# Editing a minibinder against chorismate mutase

The target is chorismate mutase from Spirochaetota.

Target sequence: MELPSTISAIRGAICVQDDVPEQIETAAATLYREILALNALQENEVAFLLITQTSDLKSRNPATGLRKAGYCALTPLFCMQELEIEGMLEKVIRMMVVVHHPMEKTVPVFMHGAEMLRPEFAHPSL

Starting binder: DEVDFIFSGEGTYKQKVVDDDDTIYDMVVKAESDPSDNGKSNVVDLVIKDKNGKEVFSYVFRVKKQ

Predicted complex (target, then binder):
Amino acid sequence: MELPSTISAIRGAICVQDDVPEQIETAAATLYREILALNALQENEVAFLLITQTSDLKSRNPATGLRKAGYCALTPLFCMQELEIEGMLEKVIRMMVVVHHPMEKTVPVFMHGAEMLRPEFAHPSL
Amino acid sequence: DEVDFIFSGEGTYKQKVVDDDDTIYDMVVKAESDPSDNGKSNVVDLVIKDKNGKEVFSYVFRVKKQ
């Protein structure tokens, strides 16, 4: 029986221009690559991914896109429907990369129109 | 800020998920405050089950709350 490890979770988001398979695949792969790069992670440090996309993206499962790009060969990938209350930004893929160890610092990644979701644009006094 | 929405609450969260082959599973997340650090962390038991209720993935971990 192994003791529960403390994990780190790194969030990211990327917008796509249109609901077409190739754009969803490319966006998912781009976001994942940037999350790993900006956090200095190798794929074997990733325990699993949770991916969401807004309901206006229907043409492709973004997890399929990651596999097609050659990422996450052995990493569990799960996609789920985005919650309506998460906001009104359209055509967004969100990703949570779960790392199986603690990290002193993490860098969230927001790209291609998703920059308004960055923590520094939050309203702390709200 | 390192804790995702679905791991930061206490209780049970259930969600349909799909893998990269579009196979549908049930994700069950049970999160409880860890009394060993005065509830600053949750201990989370994440389980993925197939349509027959068979566990195909599980991971028990700790995550700090916001």

All structures and effects on binding here are computed estimates, not measurements.

## Mutant 1

Q: Is predicted binding gained or reduced with the binder edits Val18 to Ser and Val60 to Lys?

A: Reduced. In strand 1, Val18 rests against target Cys79 and shares a backbone hydrogen bond with it, whereas Ser18 makes no lasting contact. In strand 4, Lys60 meets target Pro4 as valine did. The loss at 18 is a plausible cause, but the edits come together. The starting binder remains the template, our best design so far.

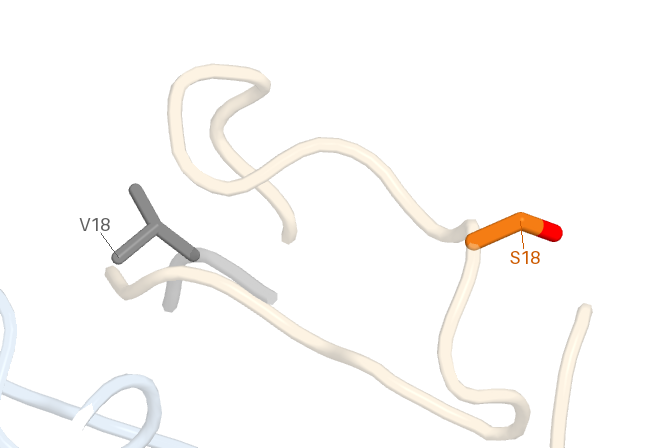
Val18 to Ser, with the old binder overlaid on the new pose, old side chain gray and new orange; target residues, blue elsewhere, are too distant to appear. These views use one predicted model apiece and draw its polar contacts as dashes; the discussion ignores those that don't recur across predictions.

## Mutant 2

Q: Where does Leu46 to Ile belong: stronger binder, weaker binder, or no change?

A: No change is predicted. Both isomers lie against target Phe48 from strand 3, suggesting that either branching pattern suits this hydrophobic contact. The template keeps Leu46.

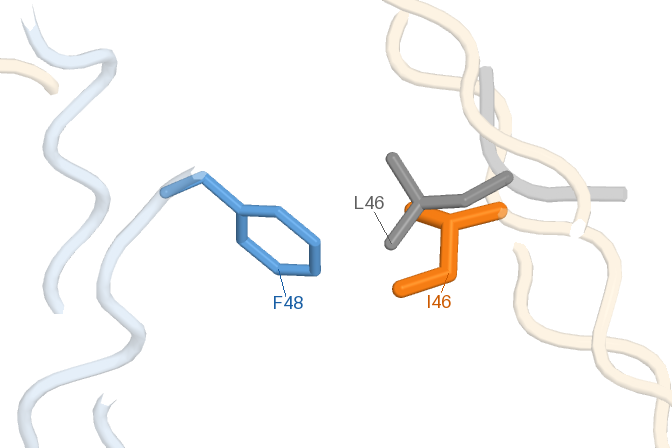
Leu46 to Ile, beside target Phe48.

## Mutant 3

Q: Can I order Val3 to Phe without worrying about losing binding?

A: Yes, binding is predicted to improve. Val3, in helix 1, has no stable contact with the target. Phenylalanine reaches target Leu50, Thr52, Met80, Arg94, Met95 and Met96, so its ring probably helps by covering a largely hydrophobic patch that valine is too short to reach. Nearby, binder Asp1 gains a salt bridge to target Arg11. Phe3 joins the template.

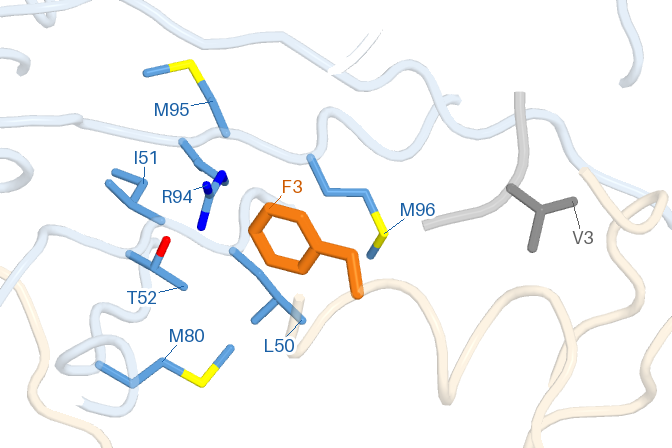
Val3 to Phe, with the old binder overlaid on the new pose, among target Leu50, Thr52, Met80, Arg94, Met95 and Met96.

## Mutant 4

Q: How does predicted affinity respond to Ser8 to Asn with Val60 to Tyr?

A: It rises. In the helix, Asn8 grazes target Arg11, where serine had no regular partner. Tyr60 keeps valine's contact with target Pro4. Aromatic rings often stack well on proline, which could explain the gain, though neither edit is tested alone. Both enter the template.

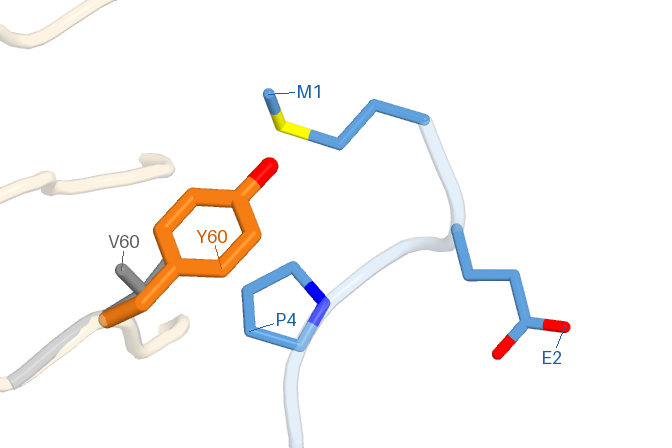
Val60 to Tyr, near target Met1, Glu2 and Pro4.

## Mutant 5

Q: Is Val18 to Ser with Asn42 to Leu harmful or helpful to the modelled complex?

A: Harmful. Position 42, in strand 3, has no lasting target contact either way. Ser18 keeps the backbone bond to target Cys79 this time and hydrogen-bonds to target Asn61, but loses valine's packing against that cysteine. Its presence in another setback makes serine suspect, without isolating it. The template stands.

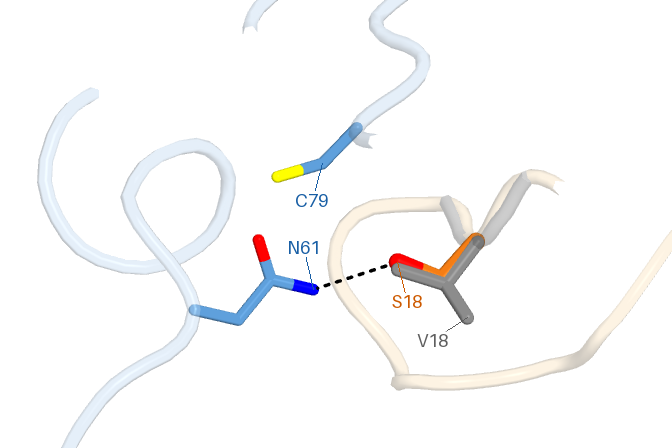
Val18 to Ser, beside target Asn61 and Cys79.

## Mutant 6

Q: Is binding gained or reduced with Val43 to Thr?

A: Neither; predicted binding is about the same. Threonine has nearly valine's shape, which may be why it preserves this strand 3 contact with target Pro4. The template keeps Val43.

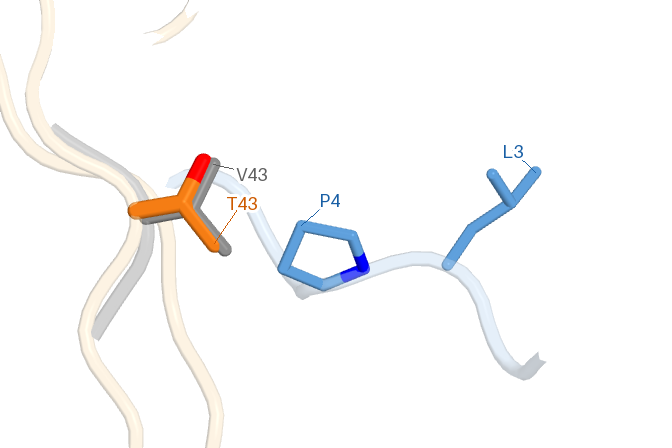
Val43 to Thr, near target Leu3 and Pro4.

## Mutant 7

Q: Which bin takes Asn8 to Glu: stronger, weaker, or unchanged predicted binding?

A: Unchanged. Asn8 only brushes target Arg11, and glutamate forms no persistent contact despite its complementary charge. Binder Asp4 gains a salt bridge to that arginine, with no evident net benefit. Asn8 stays.

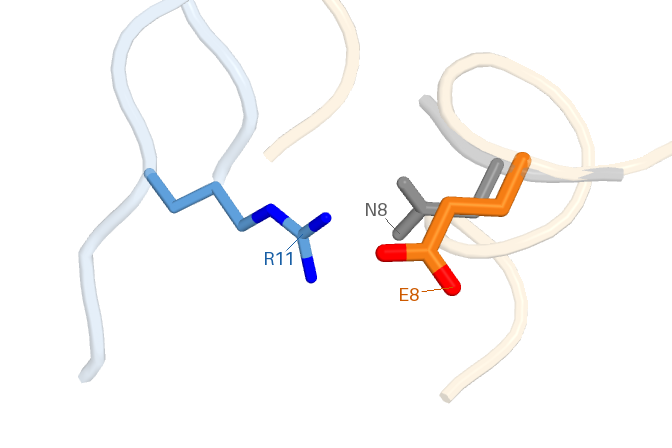
Asn8 to Glu, near target Arg11.

## Mutant 8

Q: Can I order Glu2 to Val with Asn8 to Tyr and expect to keep binding?

A: Yes, computed binding improves. In the helix, Glu2 lies against target Glu82 and hydrogen-bonds to the backbone of target Leu83. Val2 instead meets target Met80, while Tyr8 skims target Arg11 as asparagine did. Trading neighboring negative charges for a hydrophobic contact may be what helps, but the credit cannot be divided. The template takes both edits.

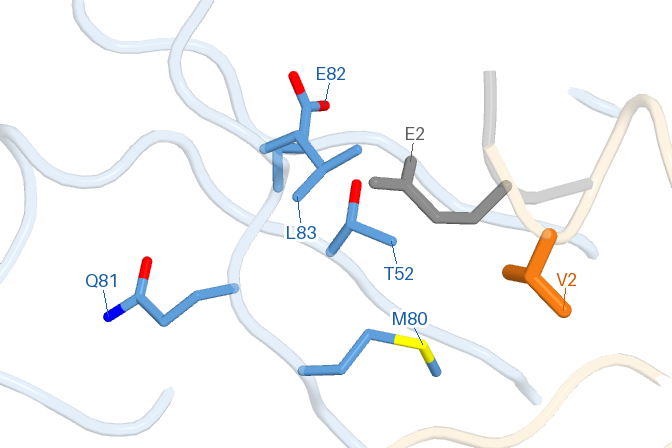
Glu2 to Val, near target Met80, Glu82 and Leu83.

## Mutant 9

Q: What happens to predicted affinity with Ile6 to Ser and Gln66 to Ile?

A: It falls. Ile6 presses on target Met96 from the helix, and the small, polar serine gives that up. At the binder's tail, Ile66 loses glutamine's faint contacts with target Ala9 and Thr106. Lost hydrophobic packing at 6 seems the likelier cause, although either edit could contribute. Neither is kept.

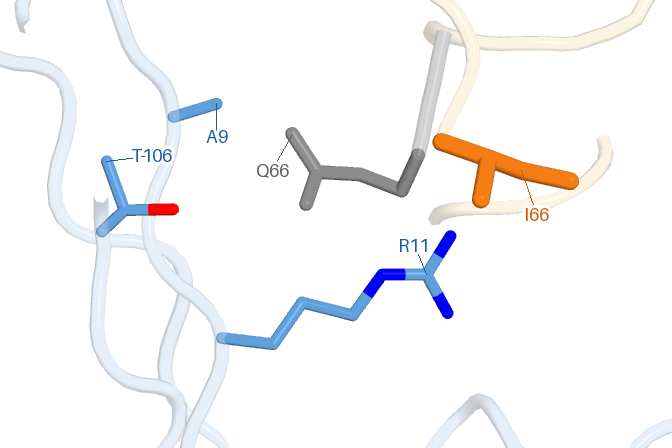
Gln66 to Ile, near target Ala9, Arg11 and Thr106.

## Mutant 10

Q: Does Asn38 to Gly harm or help the complex?

A: Neither; the prediction is roughly neutral. This loop position has no consistent target contact with either residue, so there is presumably little to lose. The template keeps Asn38.

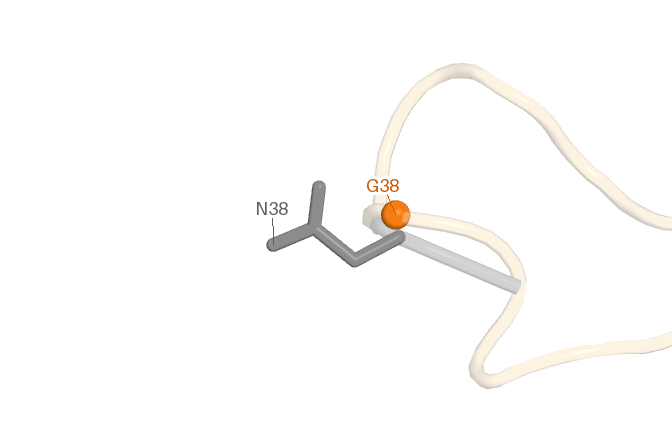
Asn38 to Gly, with no target residue close enough to show.

## Mutant 11

Q: Do we gain or lose predicted binding with Val18 to Tyr?

A: Neither. Tyrosine retains the backbone bond and packing with target Cys79, reaches target Asn61 and Met80, and hydrogen-bonds to target Gln53. The contacts do not explain why these additions bring no gain. Val18 stays.

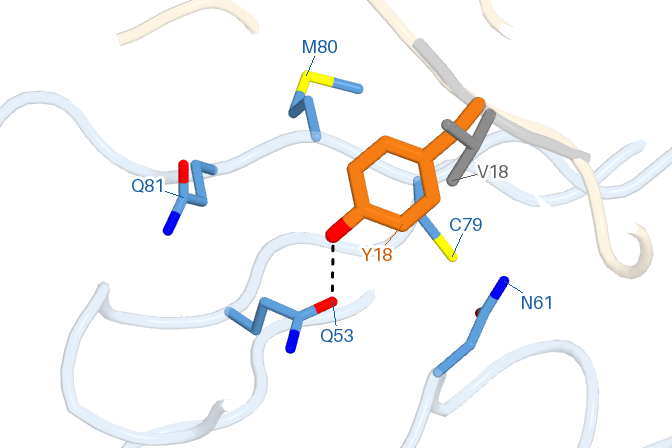
Val18 to Tyr, among target Gln53, Asn61, Cys79 and Met80.

## Mutant 12

Q: Does Gln15 to Val with Val18 to Thr make a stronger binder, a weaker one, or no difference?

A: No difference is predicted. In strand 1, Val15 still touches target Met80 but lacks glutamine's hydrogen bond to the backbone of target Gln81. Thr18 keeps the backbone bond to target Cys79 without valine's packing, so losing that packing alone seems insufficient to explain the Ser18 mutants. The template is unchanged.

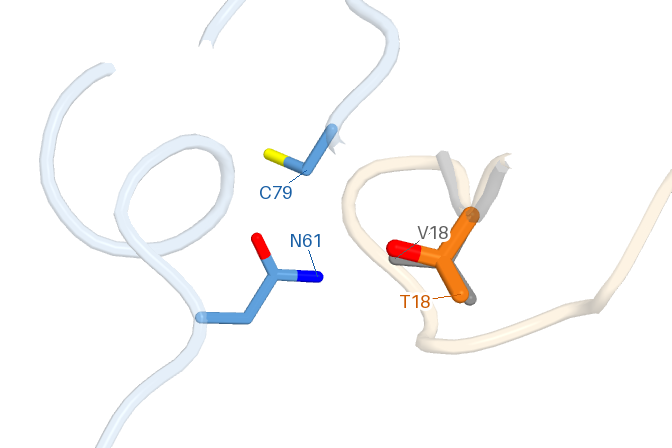
Val18 to Thr, beside target Asn61 and Cys79.

## Mutant 13

Q: How does Tyr8 to Ile affect predicted affinity?

A: It holds steady. Tyrosine's glancing contact with target Arg11 disappears, suggesting that this helix position contributes little directly. The template retains Tyr8.

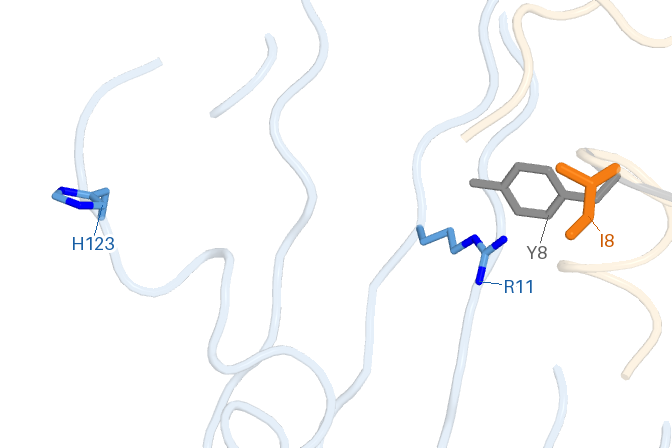
Tyr8 to Ile, near target Arg11 and His123.

## Mutant 14

Q: Is Arg62 to Val harmful or helpful to the predicted complex?

A: Roughly neutral. In strand 4, Arg62 forms backbone hydrogen bonds with target Ser5 and Ile7. Valine, well suited to strands, preserves them and adds contact with target Pro4. The positive charge appears dispensable, but Arg62 stays in the template.

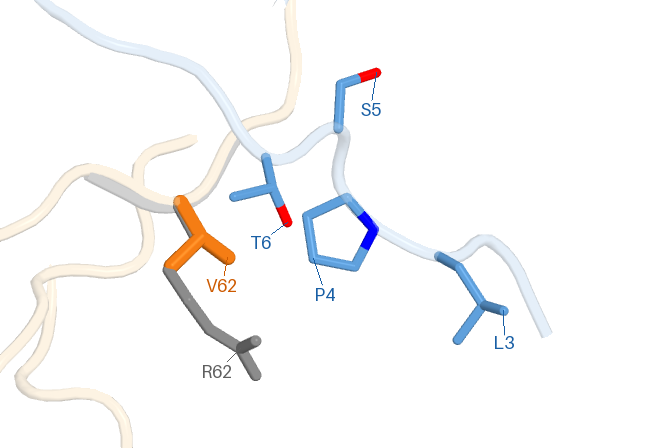
Arg62 to Val, alongside target Leu3, Pro4, Ser5 and Thr6.

## Mutant 15

Q: Is modelled binding gained or reduced with Arg62 to Asn?

A: Neither. Asparagine maintains the backbone pairing with target Ser5 and Ile7, touches target Pro4 and Thr6, and hydrogen-bonds to the latter. These extra contacts apparently add little, and the edit is not carried forward.

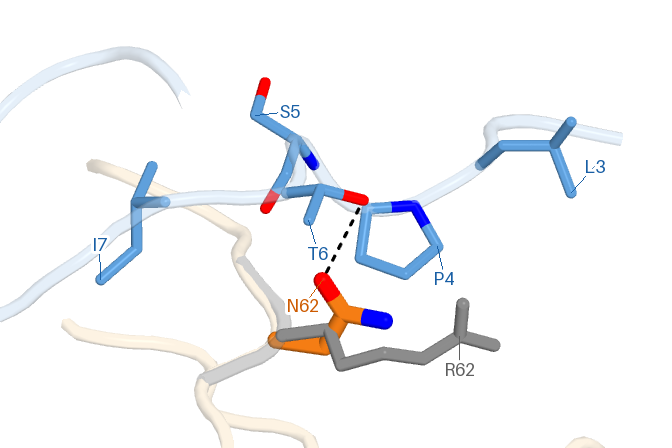
Arg62 to Asn, alongside target Pro4, Ser5, Thr6 and Ile7.

## Mutant 16

Q: How would you sort Asp4 to Glu with Arg62 to Pro: stronger binder, weaker binder, or no change?

A: Weaker, by prediction. In the helix, Glu4 preserves aspartate's salt bridge with target Arg11. Pro62 touches target Pro4 and Thr6 but loses the backbone bonds to target Ser5 and Ile7. Proline has no amide hydrogen to donate, so broken strand pairing is the likely cause, though Glu4 is not ruled out. Both edits are dropped.

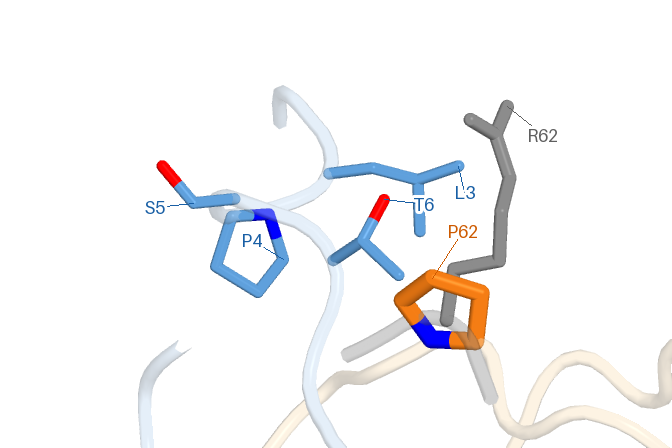
Arg62 to Pro, alongside target Leu3, Pro4, Ser5 and Thr6.

## Mutant 17

Q: Can I order Phe7 to Leu with Tyr60 to Val without fear of losing binding?

A: No, binding is expected to drop. From the helix, Phe7 spans target Ala9, Arg11 and Met96, while leucine reaches only the methionine. Val60 still meets target Pro4, with a smaller side chain. Losing either aromatic ring could be responsible, and the template keeps both.

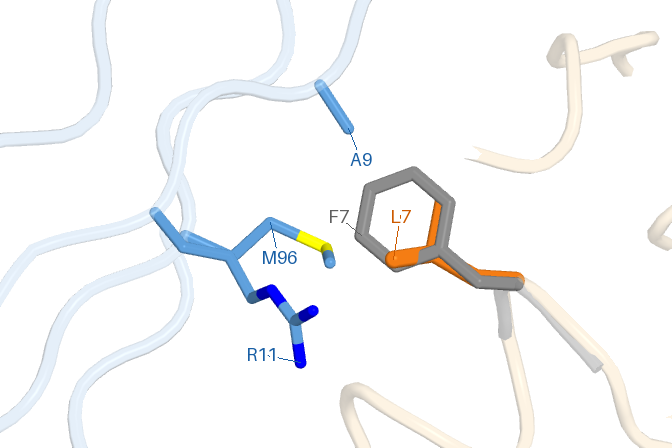
Phe7 to Leu, near target Ala9, Arg11 and Met96.

## Mutant 18

Q: What do Tyr8 to Thr and Val63 to Ile do to predicted affinity?

A: It stays level. Thr8 gives up a marginal contact with target Arg11. In strand 4, the longer Ile63 keeps valine's contact with target Ile7 and extends to target Ala9. The effects may be small or may cancel. Neither edit is adopted.

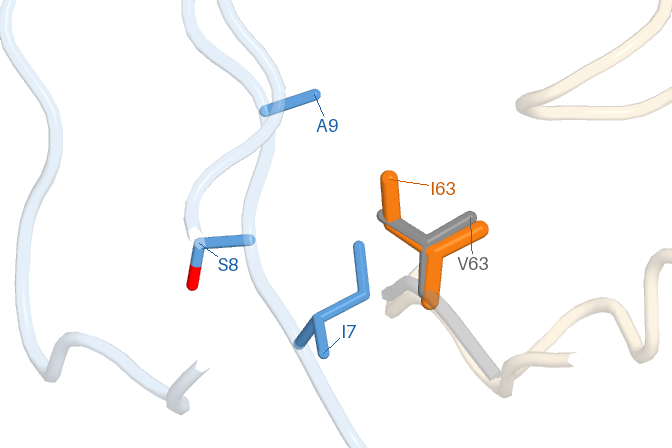
Val63 to Ile, beside target Ile7, Ser8 and Ala9.

## Mutant 19

Q: Does Arg62 to Met help or harm the complex?

A: Neither, in the prediction. Methionine leans on target Pro4 and retains the backbone bonds to target Ser5 and Ile7, again suggesting that pairing matters more here than the side chain. Arg62 remains.

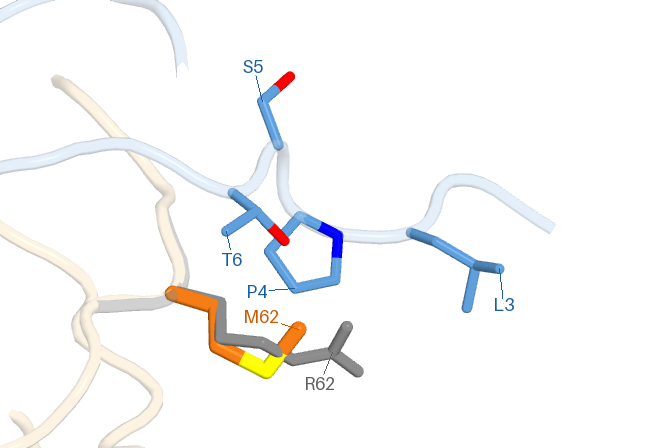
Arg62 to Met, alongside target Leu3, Pro4, Ser5 and Thr6.

## What this target wants from a binder

The best design is mutant 8, predicted to be far better than the starting binder. Relative to that start, it carries Glu2 to Val, Val3 to Phe, Ser8 to Tyr and Val60 to Tyr.

Final binder: DVFDFIFYGEGTYKQKVVDDDDTIYDMVVKAESDPSDNGKSNVVDLVIKDKNGKEVFSYYFRVKKQ

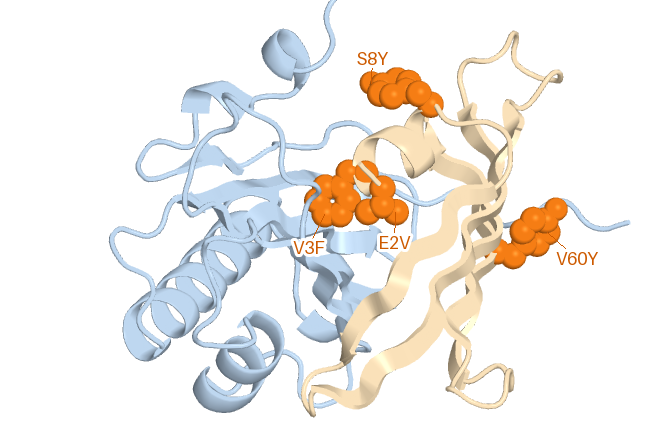
The final complex, with the target pale blue, the binder pale orange and side chains that differ from the start as orange spheres.

On the binder's helix, the predictions favor a hydrophobic face. The clearest case is Phe3, the only edit that improves the design when made alone, covering the patch around target Leu50 and Met96. Val2, Ile6 and an aromatic Phe7 have support from paired edits. Beside them, the acidic Asp1 and Asp4 pair with target Arg94 and Arg11.

Along the binder's strands, the predictions favor backbone pairing from position 18 to target Cys79, and from position 62 to target Ser5 and Ile7. Val, Tyr or Thr serves at 18, and Arg, Val, Asn or Met at 62. Tyrosine appears preferable at 60, against target Pro4. Binder Val17, Leu46, Ile48, Phe57 and Tyr59 cover target Phe48 and Phe78, though of these only position 46 is varied.

The predictions argue against proline at 62, serine at 6 or 18, and giving up the rings at 7 and 60, each on evidence from paired edits. Additional contacts alone do not guarantee a better design.